# Mutating a minibinder against a deaminase zinc-binding region

Target sequence: MENKWHNRFFELAKLISTWSKDPSSKTAAIIVDDEHRIISTGYNGFSRGVNDDEARYENREVKYEIIVHAEVNAIMNALGKDLKGTSMYIYPYLPCTRCASQIIQAGIKKIYAPKADMPERWLKNLNLAKQILTEAGVEIEEIKI

Starting binder sequence: GDDDDDDDELDLHFIQSLAQVARQAGPDPEFLEFLRRMARETDNPRMAAALAAILYMMEQARR

A model of the two together, with the target as the first chain:
């Protein structure tokens, strides 16, 4: 049943997002195969080994420049695995354009995200991200949760 | 039913792959509660047993 699987993966993604040290933006991504195996997960944060003290997260200019998005971390944590035809659950929002490009290049076939009202400042980027995903044949499903 | 057997196998695929996430989570009490809630809610006894095994292993790793 599709609803039980969406519920399981979004509950897990929401939980994984709490592992982020970013105080203002907590995100997660889960890559799954057709049999609902978890291939990889990721949450947003600074790269492994980089100083992640709270003060650095509070400095918005530095944070914006060095933060790694959950989608990218999930893809990078799957290095050495074939991601063609997999799906990605993304929490709490659809990906930005840069992450959308990485999702396309990884060969991911479908993405799921919660249906959410997006701040107006994000709509231009979000619409472009949806556009390039669709052009590349990546399916997009927004799920009410 | 025969259709129920297929669903049970997909549950097990999910739970088996969840063990790797459990190693990343460590002693996170919210993750432990997530596992306990799934164990209480599932009607698949094999899934409940697999979740109990994951919970046991996580308790041992805390030492």
């Amino acid at each position: 049943m599709e609803n039980k699987w969406h519920n399981r993966f979004f509950e897990l993604a929401k939980l994984i997002s709490t592992w982020s040290k970013d105080p203002s933006s907590k995100t997660a991504a889960i890559i799954v195969d057709d049999e609902h195996r978890i291939i990889s997960t990721g949450y947003n944060g600074f790269s492994r080994g980089v100083n992640d003290d709270e003060a650095r997260y509070e400095n918005r200019e530095v944070k914006y420049e060095i933060i790694v998005h959950a989608e990218v971390n999930a893809i990078m944590n799957a290095l050495g695995k074939d991601l063609k035809g997999t799906s990605m659950y993304i929490y709490p929002y659809l990906p930005c354009t840069r992450c959308a490009s990485q999702i396309i290049q990884a060969g991911i076939k479908k993405i799921y995200a919660p249906k959410a009202d997006m701040p107006e400042r994000w709509l231009k980027n979000l619409n472009l991200a949806k556009q390039i995903l669709t052009e590349a044949g990546v399916e997009i499903e927004e799920i009410k949760i | 039913g025969d259709d129920d057997d297929d669903d049970d196998e997909l549950d097990l695929h999910f739970i088996q792959s969840l063990a790797q996430v459990a190693r990343q989570a460590g002693p996170d009490p919210e993750f432990l509660e997530f596992l306990r809630r799934m164990a209480r809610e599932t009607d698949n006894p094999r899934m409940a047993a697999a979740l109990a095994a994951i919970l046991y292993m996580m308790e041992q790793a805390r030492r």

The target is the cytidine and deoxycytidylate deaminase zinc-binding region from Alphaproteobacteria bacterium ADurb.Bin438. Its site combines a helical face, from Lys4 to Trp19, with a loop and strand, from Glu35 to Tyr43. The 63-residue binder meets it mainly through two helices.

None of these binders has been made or tested; all structures and outcomes are computed. Each design is compared with the incumbent, the best so far.

## D28I+F31Y

Binder loop residue Asp28 hydrogen-bonds to target Trp19, while Phe31 in helix 2 rests against target Leu12 and Leu15. Would these mutations hurt the binder's grip?

Prediction: Yes, they would weaken it greatly.

No reliable bound arrangement emerges. Removing a hydrogen-bond acceptor and placing a hydroxyl near leucines could both be costly.

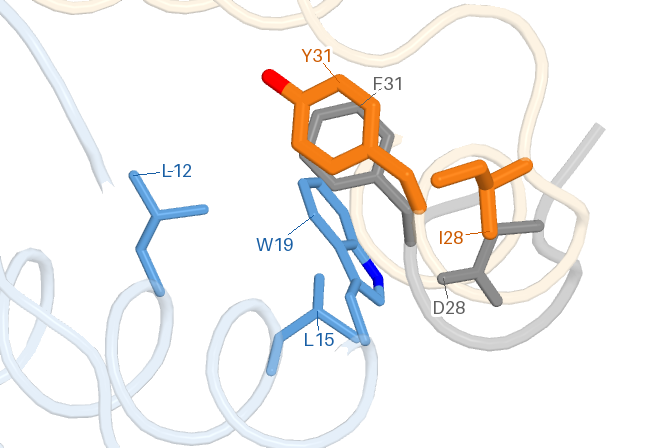
D28I+F31Y near target Leu12, Leu15 and Trp19, with old side chains gray, new ones orange and target residues blue. Each close-up shows one of several predicted models, with close polar atoms joined by dashes; the text goes by what most predictions agree on, which may be fewer bonds.

## F14M+M47F

Phe14 in binder helix 1 nestles among target Trp5, Arg8, Phe9 and Ile38; Met47 in helix 3 touches target Arg8. Does this pair push affinity up or down?

Prediction: Far down.

The binder cannot be placed with confidence. Flexible methionine may fill the aromatic pocket poorly, though neither mutation is isolated.

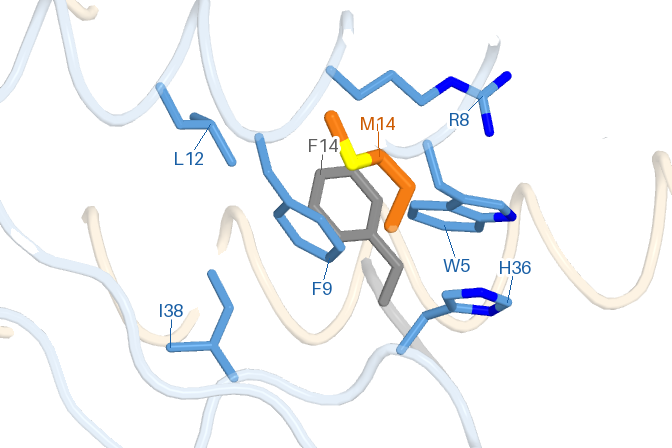
F14M among target Trp5, Arg8, Phe9 and Ile38.

## F14W+S17G+F31M+R37H

Besides binder Phe14 and Phe31, this changes Ser17, which hydrogen-bonds to the target's Ile38 backbone, and binder Arg37, which pairs with target Glu11. Does binding drop?

Prediction: Yes, steeply.

Binder Trp14 reaches target Leu12 instead of Ile38, Met31 keeps only target Leu15, and both the hydrogen bond and salt bridge vanish. Glycine may also destabilize helix 1.

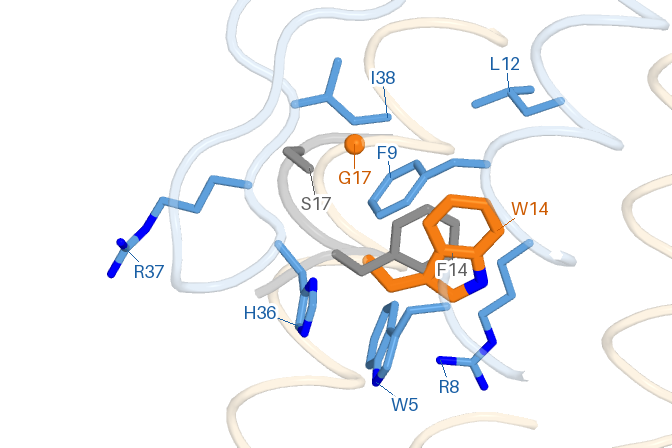
F14W+S17G near target Trp5, Phe9, Leu12 and Ile38.

## F14Y+F34R

Binder Phe14 fills the aromatic pocket, and Phe34 in helix 2 covers target Glu11, Leu12 and Leu15. How does this design's affinity compare with the incumbent's?

Prediction: It falls far short.

Binder Tyr14 retains the pocket contacts, but Arg34 trades its packing for a hydrogen bond to the target's Arg8 backbone. The salt bridge to target Glu11 also goes. Charge probably suits this leucine patch poorly.

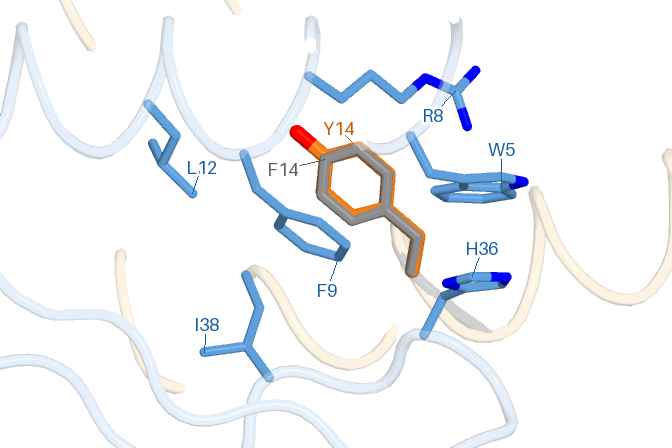
F14Y among target Trp5, Arg8, Phe9 and Ile38.

## D11W+L18W

In binder helix 1, Asp11 forms salt bridges with target Lys4 and Arg8, and Leu18 meets target Leu12. With two tryptophans, does the binder hold on any differently?

Prediction: Yes, much more weakly.

No convincing complex forms in the model, plausibly because charge pairing is lost and the bulky rings crowd the interface.

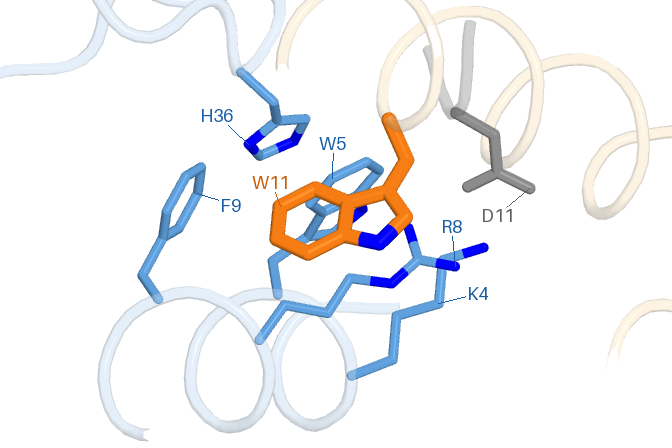
D11W laid onto the incumbent's pose near target Lys4, Trp5 and Arg8.

## H13Y+S17D

Binder His13 and Ser17 face the target loop, the first touching its Glu35 and Arg37, the second its Arg37 and Ile38. Would binding be better or worse?

Prediction: Worse.

Binder Asp17 gains a salt bridge to target Arg37, but Tyr13 loses histidine's hydrogen bond to that residue and its contact with target Glu35. The new charge pair apparently cannot offset a looser fit along the loop.

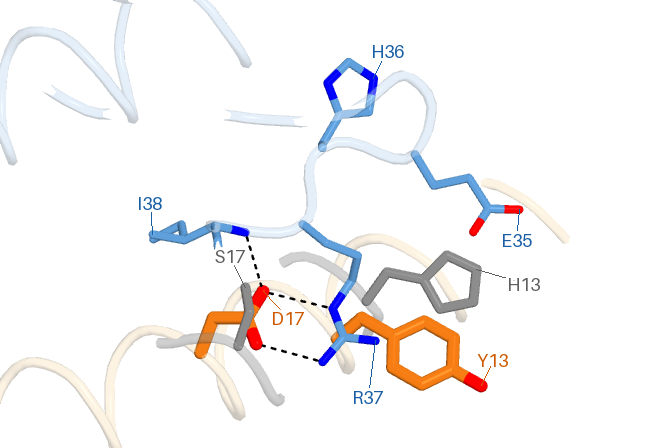
H13Y+S17D beside target Glu35, His36, Arg37 and Ile38.

## E30L+M38L

In binder helix 2, Glu30 only grazes target Leu15 and Thr18, and Met38 has no consistent partner. Would two leucines hurt the grip?

Prediction: No, they would improve it.

Binder Leu30 now lies against target Thr18, and Leu38 against target Arg8. These helix-friendly side chains probably extend the nonpolar contact surface. Both mutations carry forward in the new incumbent.

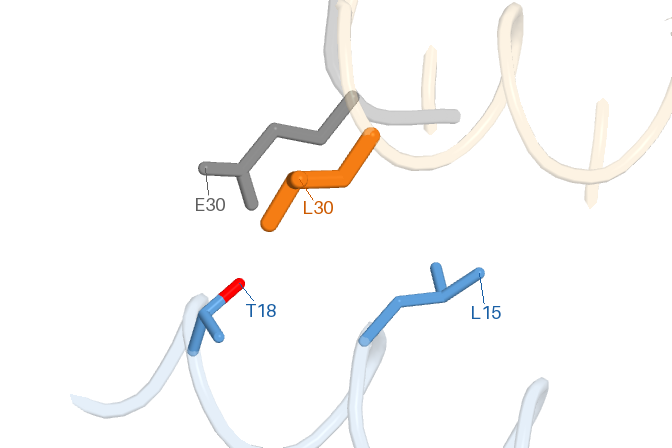
E30L beside target Leu15 and Thr18.

## F31M+M47F

Binder Phe31 spans target Leu12 and Leu15, while Met47 meets target Arg8. Does exchanging their side chains move affinity up or down?

Prediction: Neither direction, it seems.

Binder Met31 loses target Leu12, but Leu30 gains target Leu15, perhaps compensating. Binder Phe47 still touches target Arg8. The incumbent stays.

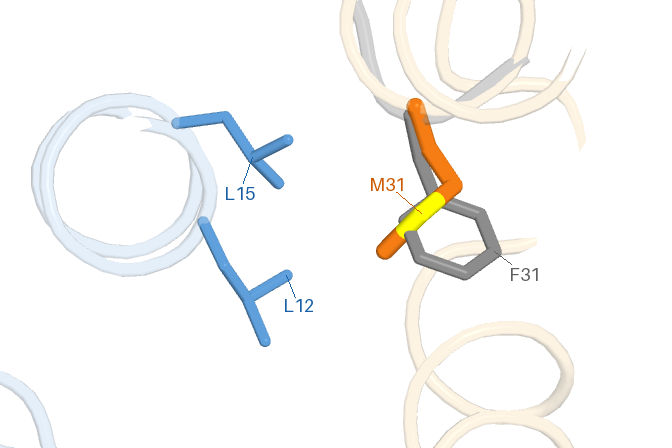
F31M beside target Leu12 and Leu15.

## A25F+F34I+R37I+M47I

Ala25 in binder helix 1 sits against target Trp19. Binder Phe34 covers the target helix from Arg8 to Leu15, binder Arg37 pairs with target Glu11, and Met47 touches target Arg8. Does binding drop?

Prediction: Yes, sharply.

The binder's placement becomes uncertain. Crowding at target Trp19, a missing salt bridge and three beta-branched residues in helices are all possible causes.

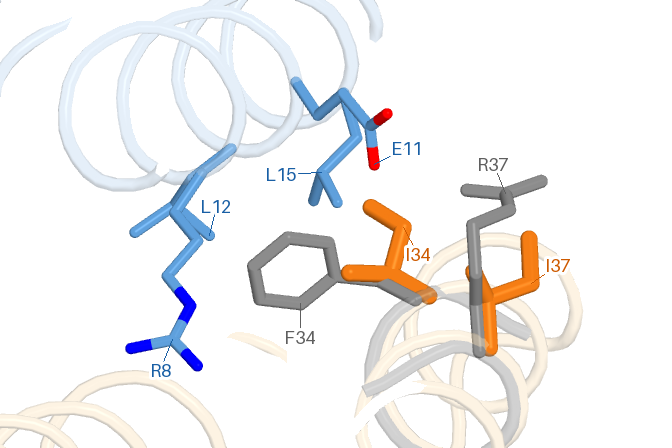
F34I+R37I laid onto the incumbent's pose near target Arg8, Glu11, Leu12 and Leu15.

## D6V+D7E+A19L+R37K

In binder helix 1, Asp6 and Ala19 make no lasting target contact, while Asp7 pairs with target Lys4. Binder Arg37 pairs with target Glu11. How does this design compare in affinity?

Prediction: It outperforms the incumbent.

Binder Glu7 keeps the salt bridge, adds packing against target Lys4 and hydrogen-bonds to target Trp5. Binder Lys37 preserves its charge pair; Val6 and Leu19 remain unengaged. Glutamate's longer reach may explain the gain, though it is not tested alone. All four mutations carry forward.

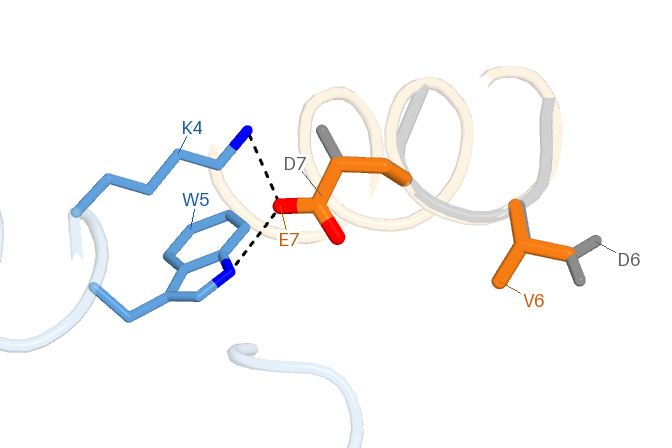
D6V+D7E near target Lys4 and Trp5.

## D11E+Q20M

Binder Asp11 bridges target Lys4 and Arg8, and Gln20 in helix 1 hydrogen-bonds to the target's Ile38 backbone. Do these mutations change the binder's hold?

Prediction: Yes, it loosens.

Binder Glu11 keeps both bridges and touches target Trp5, while Met20 swaps the hydrogen bond for packing against target Ile38 and Ser40. Despite gains elsewhere, binder Glu7, Leu18 and Asp28 lose contacts, suggesting a shifted fit.

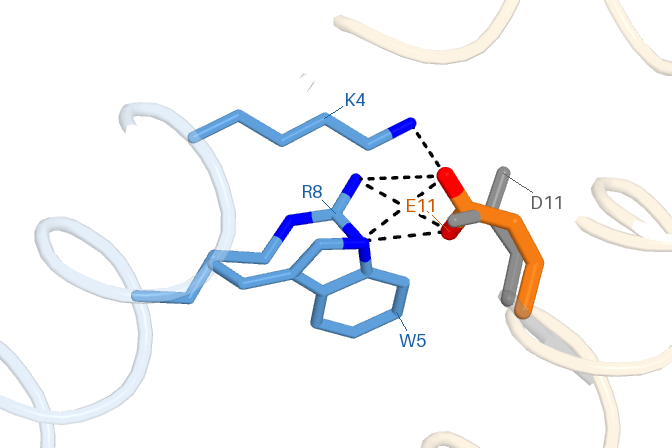
D11E beside target Lys4, Trp5 and Arg8.

## Q20M+M47F

Binder Gln20 bonds to the target loop's backbone, and Met47 leans on target Arg8. Would the binder bind better or worse after this pair?

Prediction: Neither; it should be similar.

Binder Met20 merely brushes target Ile38 through Thr41, and Phe47 keeps target Arg8. The glutamine's hydrogen bond looks dispensable, which casts suspicion on D11E in the previous design. Neither mutation is kept.

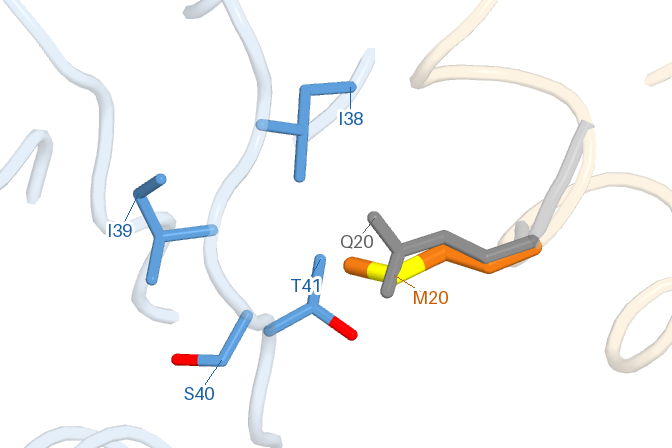
Q20M near target Ile38, Ile39, Ser40 and Thr41.

## L10F+V21Q+Q24D+L38H

Along binder helix 1, Leu10 touches target Glu35 and His36, Val21 target Ile38, and Gln24 target Trp19. Binder Leu38 meets target Arg8. Would these mutations hurt the grip?

Prediction: Yes, severely.

The model finds no dependable placement. Polar replacements at binder positions 21 and 38, and a charge beside target Trp19, may undermine nonpolar packing.

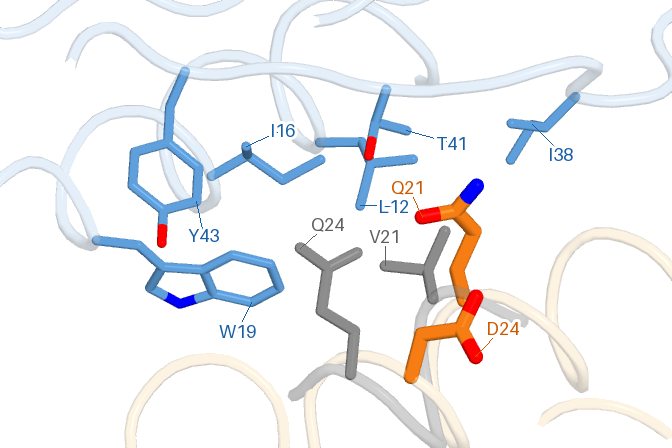
V21Q+Q24D laid onto the incumbent's pose near target Trp19, Ile38 and Thr41.

## E7Q+F14M+A25F+L30E

Binder Glu7 engages target Lys4 and Trp5, and Phe14 fills the pocket. Binder Ala25 and Leu30 meet target Trp19 and Thr18, respectively. Does affinity go up or down?

Prediction: Down, by a wide margin.

No trustworthy complex emerges. F14M and A25F each appear in an earlier design with this result, so an underfilled pocket and crowding are plausible, though unproven.

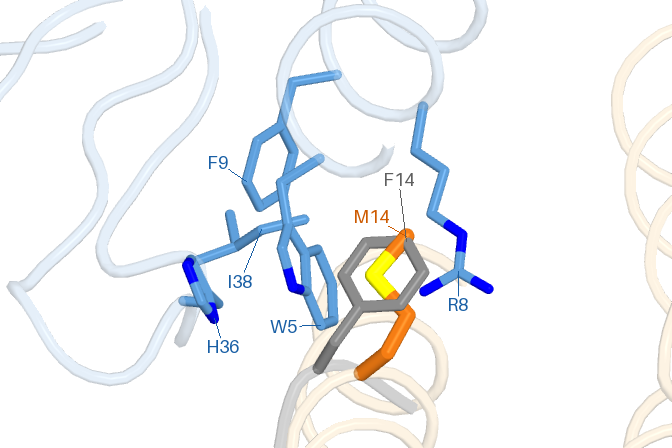
F14M near target Trp5, Arg8, Phe9, His36 and Ile38.

## L10A+F14Y+D28E+F34L

On the binder, Leu10 touches the target loop, Phe14 occupies the pocket, Asp28 bonds to target Trp19, and Phe34 covers the leucine patch. Does binding drop?

Prediction: Yes, heavily.

Binder Ala10 touches target Trp5 instead of the loop, Tyr14 loses target Ile38, Glu28 loses the hydrogen bond, and Leu34 no longer reaches target Leu15. These scattered losses probably add up.

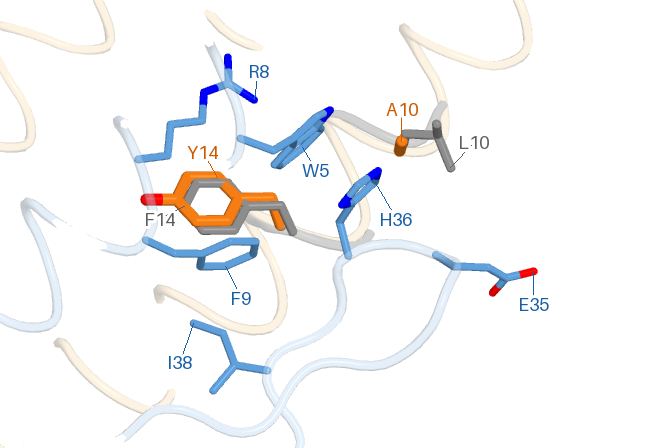
L10A+F14Y near target Trp5, Phe9, Glu35, His36 and Ile38.

## H13N+Q20M+F31L+M47F

Binder His13 and Gln20 hydrogen-bond to the target loop, Phe31 spans target Leu12 and Leu15, and Met47 meets target Arg8. How does affinity compare with the incumbent's?

Prediction: It falls short.

Binder Asn13 bonds to the target's Glu35 backbone instead of its Arg37, and Leu31 keeps only target Leu15. Binder Met20 disengages, while Phe47 retains its contact. Since Q20M+M47F appears neutral, H13N, F31L or both are the likelier cause.

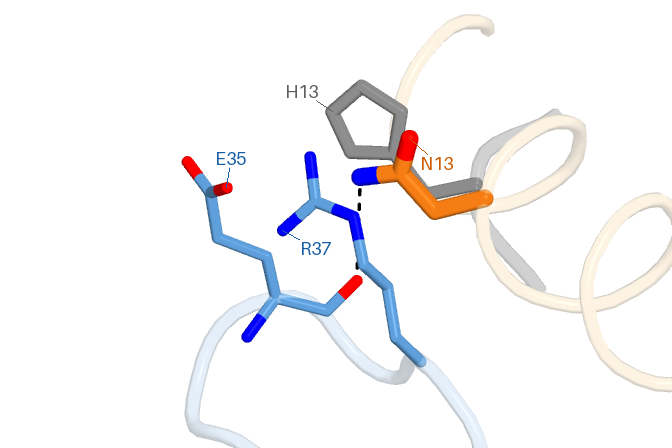
H13N beside target Glu35 and Arg37.

## D11P+L18F+D28R+L30I

Binder Asp11 pairs with target Lys4 and Arg8. Binder Leu18, Asp28 and Leu30 contact target Leu12, Trp19 and Thr18, respectively. Does this design hold on any differently?

Prediction: Yes, far less well.

Its bound position is unresolved. Proline removes an acid and probably distorts helix 1, though the other mutations may contribute.

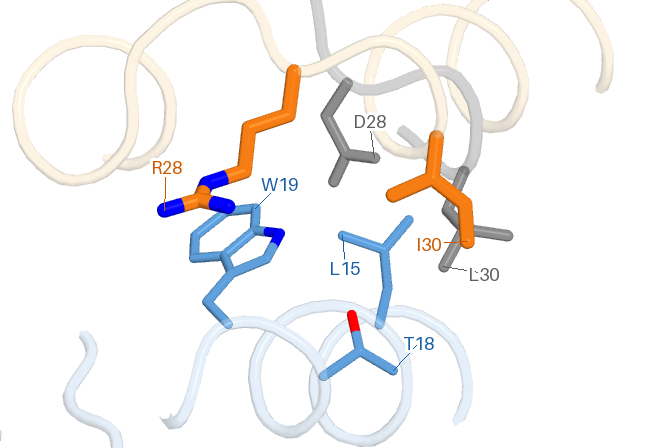
D28R+L30I laid onto the incumbent's pose near target Leu15, Thr18 and Trp19.

## D11E+H13N

Binder Asp11 bridges target Lys4 and Arg8, while His13 lies against target Glu35 and hydrogen-bonds to target Arg37. Would binding be better or worse?

Prediction: Worse.

Binder Glu11 keeps the bridges and adds target Trp5; Asn13 redirects its hydrogen bond to the target's Glu35 backbone. As with D11E+Q20M, binder Glu7 loses packing and Asp28 its hydrogen bond, so the longer acid may nudge the binder out of position.

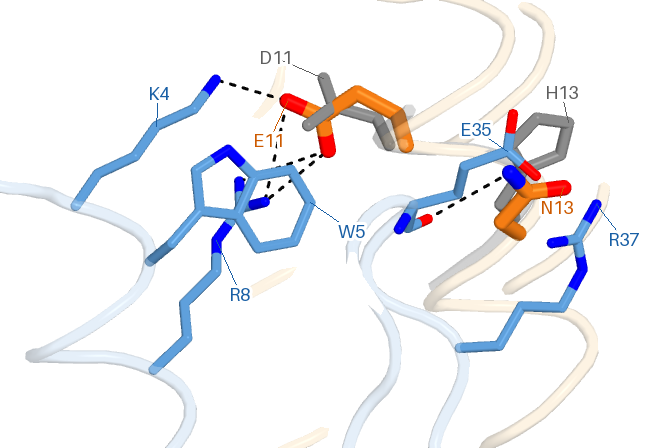
D11E+H13N near target Lys4, Trp5, Arg8, Glu35 and Arg37.

## The final design and what the target wants

The best design carries D6V+D7E+A19L+E30L+R37K+M38L. It is predicted to bind far better than the start, with a confidently modelled interface.

Final binder sequence: GDDDDVEDELDLHFIQSLLQVARQAGPDPLFLEFLRKLARETDNPRMAAALAAILYMMEQARR

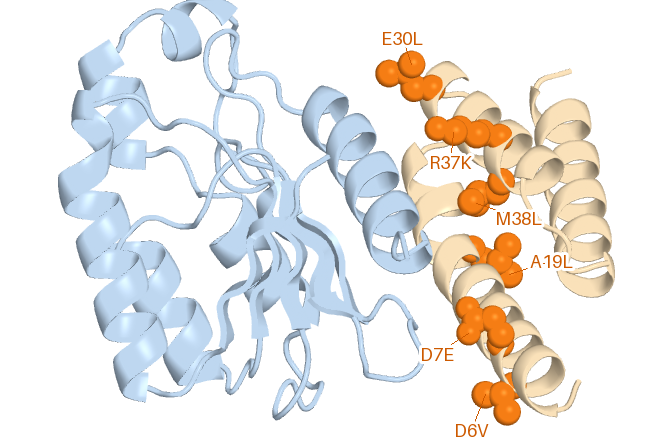
The whole final complex, with the target pale blue, the binder pale orange and side chains that differ from the start as orange spheres.

The predictions favor a nonpolar core on the binder: Phe14 in the pocket of target Trp5, Arg8, Phe9 and Ile38; Leu18, Phe31 and Phe34 over the target's Leu12 and Leu15 patch; Val21 against target Ile38; and small Ala25 beside target Trp19. Leucines at binder positions 30 and 38 extend this surface.

Around the core, they favor binder Glu7 and Asp11 facing the target's basic Lys4 and Arg8 patch, and a positive side chain at binder position 37 facing target Glu11. Binder Leu10, His13 and Ser17 hold the target loop, and Asp28 bonds to target Trp19. Methionine at binder position 20 or 31, paired with phenylalanine at 47, appears tolerated.

Because every design changes several residues, these preferences are inferences. On that basis, the predictions favor leaving binder Phe14 and Phe34 intact, and avoiding added bulk at positions 18 and 25, polar groups in the core, and proline or glycine within helix 1.